Client: My target is a dTTP/UTP pyrophosphatase from Bacteroidota, possibly just one domain of it. How does my 82-residue minibinder sit on it?

Target sequence: MKEYPYKVILGSKSPRRQQLLKELGFQFETLNLDIDESFEKRTIREEIPIHLAEKKSDAFGEVPENTVLLTSDTIVWVNGEAMNKPEGREQAIAMLENLSGRMHEVITAVCLRTSSGKKTFHVVTDVHFKKLKRDEIEYYVDTFEPYDKAGAYGIQEWIGYIGIEKINGSFYNVMGLPLMELYQQLWALAKKGQPDVEYSN

Starting binder: GDDDEEELEAEVEAEKEEVQRDYDNFEEELKKNGGKSPETQRLMKSIERALKKIENGKYKSRSELQLKVEILNVLIEFALSQ

Consultant: The structures and effects I describe are computer predictions, not measurements, and real binding may differ. The binder uses its second and third helices. From the second, Arg42 and Arg49 form salt bridges with the target's Glu65 and Glu62, while Leu43 rests on the target's Pro64.

Along the third, Leu67 meets the target's Leu33, Ile71 its Phe60 and Leu75 its Pro64. Val74 and Phe78 lie across the target's strands. Glu70 hydrogen-bonds to the backbone of the target's Asn32, Ser81 to its Lys7, and Glu77 sits near its Glu29.

Client: The binder's Val74 nestles against the target's Ile9, Glu29 and Leu31. With Val74Tyr, would it hold on more firmly?

Consultant: No, far less firmly, the prediction says. The mutant finds no reliable placement. A large aromatic ring probably cannot fit where the compact valine sits against the strands.

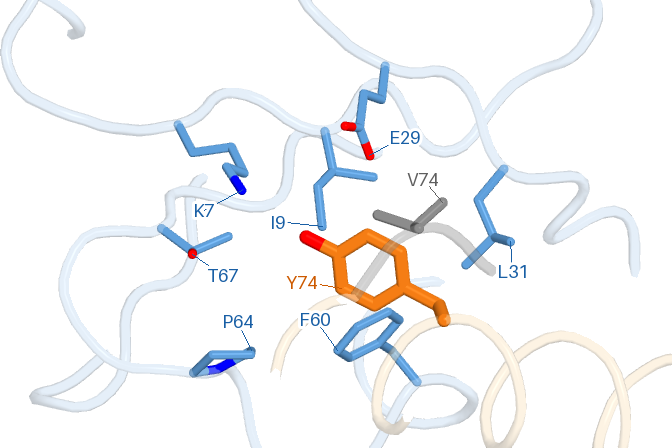
Val74Tyr near the target's Ile9, Glu29 and Leu31, with the old side chain gray, the new one orange and target residues blue. These views use one predicted model apiece and draw its polar contacts as dashes; the text follows the consensus of the predictions, so the two can differ.

Client: Our Phe78 lies on the target's Lys7, Ile9 and Glu29. How does Phe78Trp fare against the starting design?

Consultant: It is predicted to fare much worse, and its position on the target becomes uncertain. Tryptophan is still aromatic, but its double ring may be too broad for this surface.

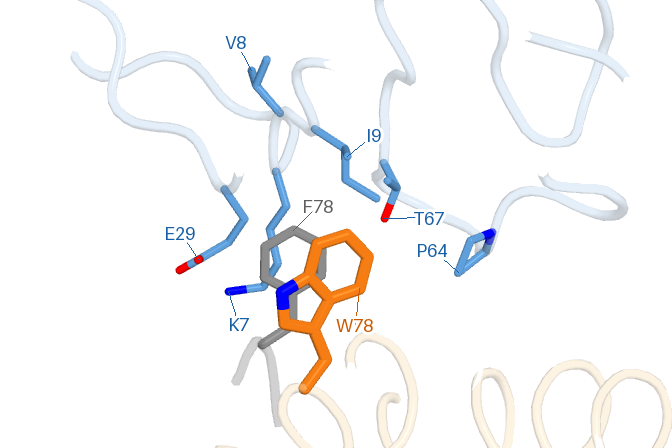
Phe78Trp with the target's Lys7, Ile9 and Glu29.

Client: Ser46, on our second helix, only grazes the target's Pro64. Is Ser46Leu likely to reinforce the interaction?

Consultant: Yes, it is predicted to. Leucine rests against both Glu62 and Pro64 of the target, presumably covering nonpolar loop surface that the small, polar serine leaves open. This becomes the best design so far, and Leu46 carries forward.

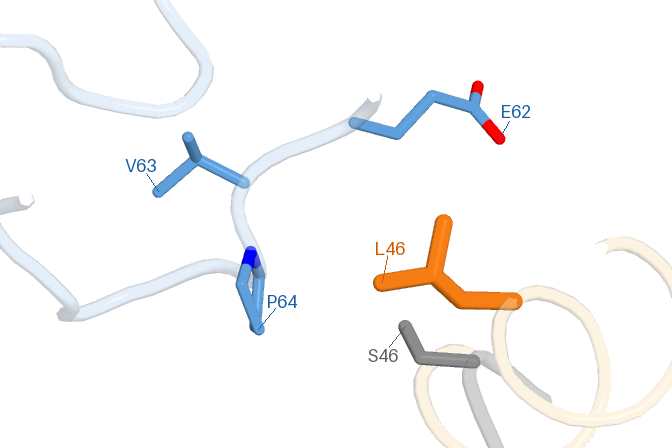
Ser46Leu beside the target's Glu62, Val63 and Pro64.

Client: Our Ile71 leans on the target's Phe60. Would Ile71Lys give a firmer grip?

Consultant: No, a looser one is expected. Lysine still touches Phe60 and adds a hydrogen bond to its backbone, while our Glu77 presses against the target's like-charged Glu29. The new bond may not repay the cost of putting a charge in a hydrophobic spot and losing isoleucine's shape.

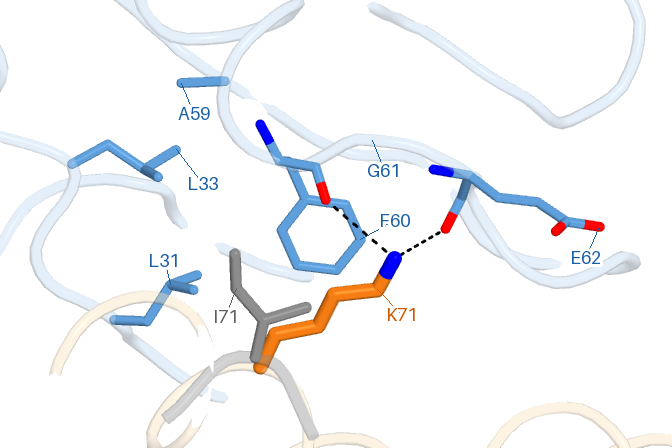
Ile71Lys with the target's Leu31, Leu33 and Phe60.

Client: And how does Ile71Leu, at that same contact with Phe60, compare with the best design so far?

Consultant: It fares far worse in the prediction, with no dependable docking. Leucine matches isoleucine in size and greasiness but branches farther from the backbone. Taken with the lysine mutant, that suggests this site depends on isoleucine's particular shape.

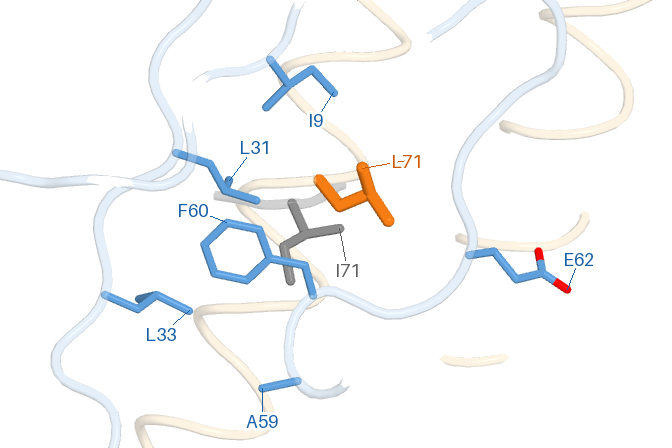
Ile71Leu near the target's Ile9, Leu31 and Phe60.

Client: Our Leu46 now touches the target's Glu62 and Pro64. Is Leu46Val likely to strengthen the interaction?

Consultant: Yes, the prediction is that it does. Valine touches the same residues, so the contacts alone don't explain the gain. Perhaps it covers the loop better than serine, with less crowding than leucine. The best design so far now carries Val46.

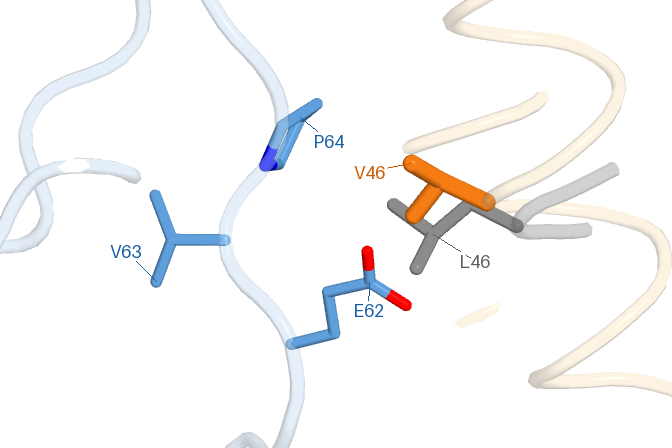
Leu46Val beside the target's Glu62, Val63 and Pro64.

Client: Glu64, on our third helix, has no lasting contact with the target. Would the binder hold on more tightly with Glu64Ala?

Consultant: No, the modelled hold is much weaker. Alanine makes no lasting contact either, so the interface offers no explanation. The glutamate might support the binder's own structure, but that is a guess.

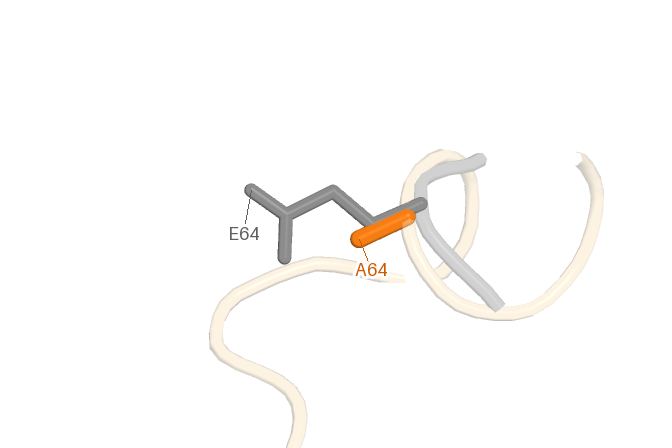
Glu64Ala on the binder, with no target residue near enough to draw.

Client: Its neighbor Ser63 also lacks a steady partner on the target. How does Ser63Arg fare?

Consultant: About equally, by prediction. The arginine finds no steady partner either, which probably explains why so little changes. The best design so far keeps its serine.

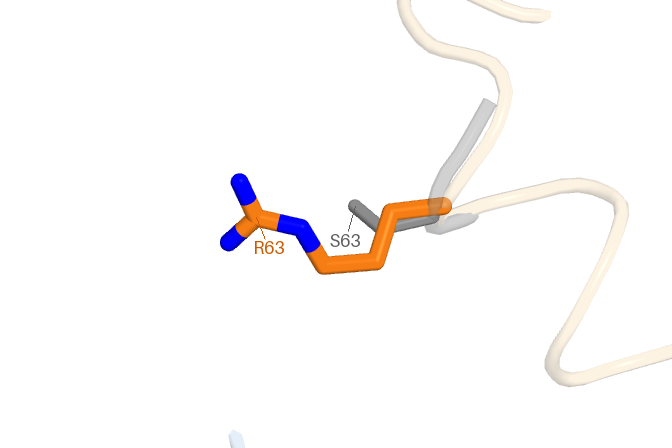
Ser63Arg on the binder, with no target residue in drawing range.

Client: Our Leu67 rests on the target's Leu33. Is the interaction likely to be reinforced by Leu67Asn?

Consultant: No, it is predicted to be undermined. Asparagine keeps touching Leu33, reaches the target's Asp34 and hydrogen-bonds to its backbone. Our Glu70 also bonds to the backbone of the target's Asn32, and our Ile71 reaches Leu33, but our Val74 loses the target's Leu31. The added contacts apparently don't make up for giving up a hydrophobic side chain and loosening the fit on the strands.

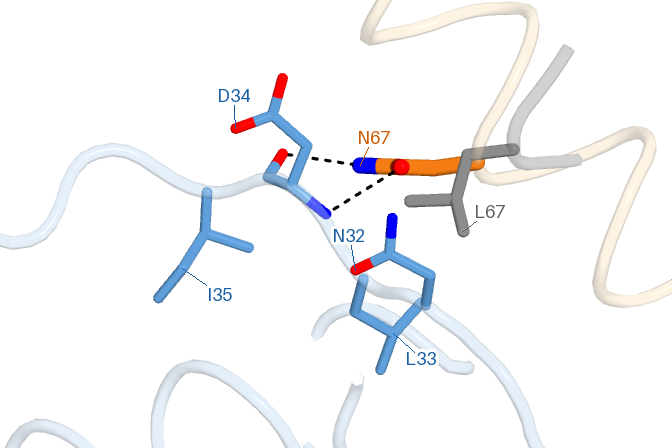
Leu67Asn with the target's Asn32, Leu33 and Asp34.

Client: Our Leu43 sits on the target's Pro64, and Leu67 on its Leu33. Would Leu43Ser/Leu67Tyr hold on more firmly?

Consultant: No, it is expected to hold far less firmly, and it settles into no convincing position. Serine may leave the proline uncovered, or tyrosine may crowd the Leu33 loop. With both mutations made together, I can't assign the loss to either.

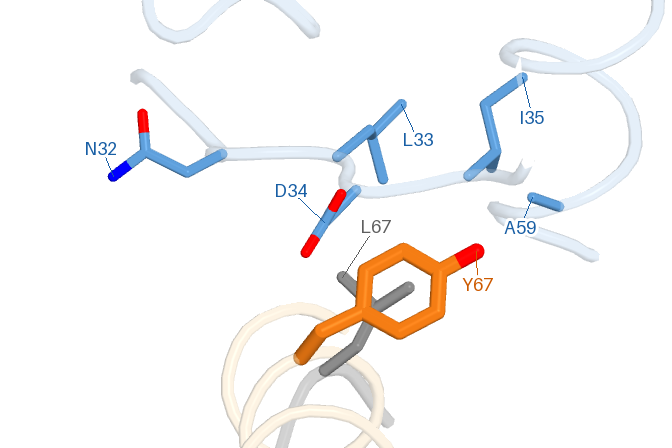
Leu67Tyr, from the Leu43Ser/Leu67Tyr mutant, near the target's Asn32, Leu33 and Asp34.

Client: Glu28, on our first helix, makes no regular contact with the target. How does Glu28Ala compare?

Consultant: The two designs are predicted to do about equally well. Alanine stays off the target too, as you might expect on a helix outside the interface. The mutation isn't carried forward.

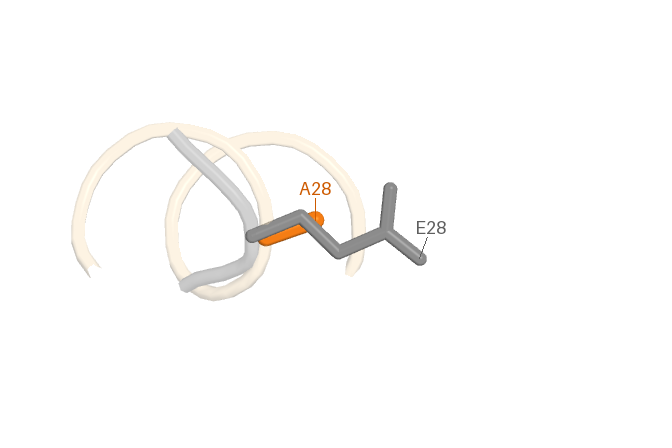
Glu28Ala on the binder, with no target residue close by.

Client: Back to our Val74, against the target's Ile9, Glu29 and Leu31. Is Val74Asp likely to reinforce the interaction?

Consultant: No, the computed interaction is badly undermined, and no trustworthy arrangement emerges. Aspartate is about valine's size, but would put a negative charge against hydrophobic residues and beside Glu29. Together with the tyrosine mutant, this suggests the position needs something both small and nonpolar.

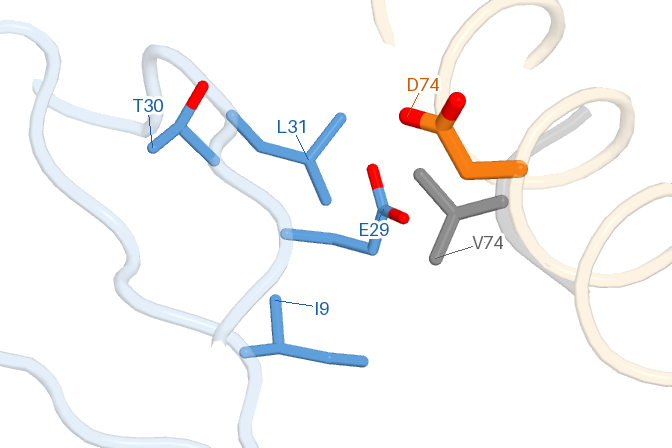
Val74Asp overlaid on the earlier design, with the target's Ile9, Glu29 and Leu31.

Client: In the best design so far, Leu67 touches the target's Leu33, and Glu70 just brushes its Leu31. Would Leu67Ile/Glu70Tyr give a firmer hold?

Consultant: No, a far weaker one is predicted, and the binder sits differently. Ile67 now meets the target's Ile9 and Thr67. Tyr70 lies against the target's Ile9, Glu62, Val63 and Pro64, and hydrogen-bonds to the backbone of its Phe60 and Glu62. These contacts seem to come at the cost of the original fit, though this mutant alone can't say which mutation is responsible.

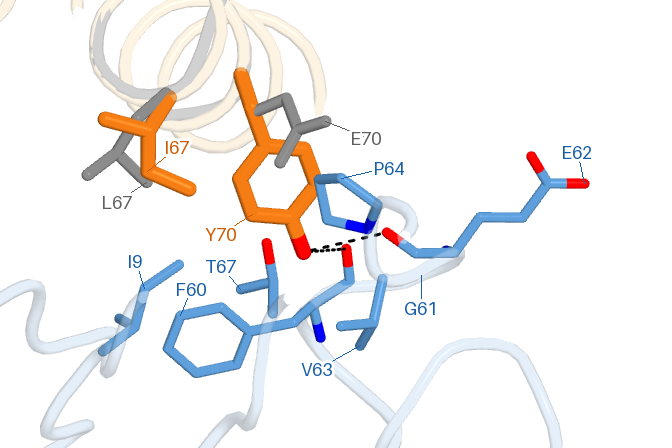
Leu67Ile/Glu70Tyr overlaid with the earlier binder, near the target's Ile9, Phe60, Glu62, Pro64 and Thr67.

Client: How does Glu70Tyr fare alone, replacing that light touch on the target's Leu31?

Consultant: Far worse than the best design so far, according to the prediction. The binder again shifts, with tyrosine on the target's Ile9, Glu62 and Pro64 and the same backbone hydrogen bonds. So this mutation is enough to move it. The ring may claim the patch that our other hydrophobic residues otherwise cover, making good local contacts in a poorer overall arrangement.

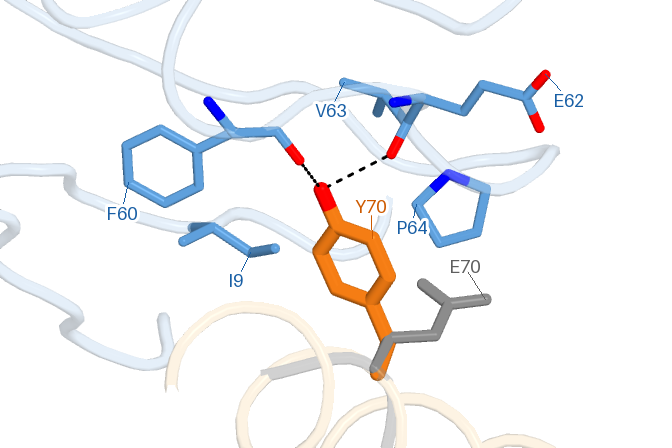
Glu70Tyr overlaid with the earlier binder, near the target's Ile9, Phe60, Glu62 and Pro64.

Client: Neither Ser63 nor Glu77 holds a steady target contact in the best design so far. Is Ser63Arg/Glu77Lys likely to reinforce the interaction?

Consultant: Yes, it is predicted to be reinforced, and both mutations are kept. Lys77 lies against the target's Glu29 and forms a salt bridge with it, while Arg63 only skims the target's Asn32. Since Ser63Arg alone changes little, the lysine probably supplies the gain, putting an opposite charge where a like charge was. Without a Glu77Lys single mutant, I can't exclude help from the arginine.

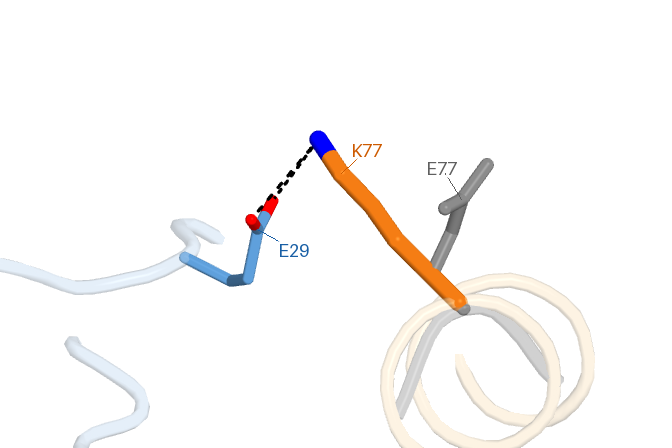
Glu77Lys with the target's Glu29.

Client: Which design comes out best overall?

Consultant: The one carrying Ser46Val/Ser63Arg/Glu77Lys. It is predicted to bind far better than the starting design, with a confidently modelled interface.

Its sequence: GDDDEEELEAEVEAEKEEVQRDYDNFEEELKKNGGKSPETQRLMKVIERALKKIENGKYKSRRELQLKVEILNVLIKFALSQ

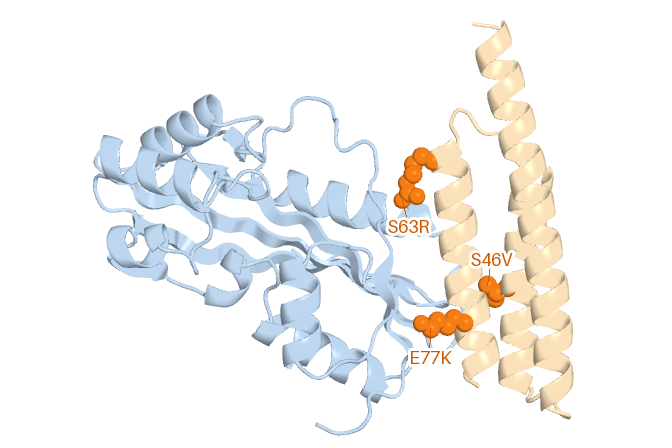
The whole final complex, with the target pale blue, the binder pale orange and the side chains that differ from the start as orange spheres.

Client: So what does this target want from a binder?

Consultant: The predictions favor a closely fitted hydrophobic center with complementary charges around it. On the binder's third helix, they favor small, nonpolar Val74 and the single ring of Phe78 over the target's Ile9 and neighboring strand residues, Ile71 on its Phe60, and Leu67 on its Leu33. At the target's Pro64, a compact hydrophobic residue at binder position 46 does best, with valine ahead of leucine and leucine ahead of serine. The binder's Leu43 and Leu75 also cover that proline, though neither is tested alone.

Around the edge, the favored design answers the target's Glu65, Glu62 and Glu29 with Arg42, Arg49 and Lys77, and keeps Ser81 hydrogen-bonded to the target's Lys7.

The predictions argue against larger rings at binder positions 74 and 78, charges at 71 or 74, leucine at 71 and tyrosine at 70. They also discourage trading hydrophobic contact for a backbone hydrogen bond, or assuming that a residue off the interface, such as the binder's Glu64, is free to change.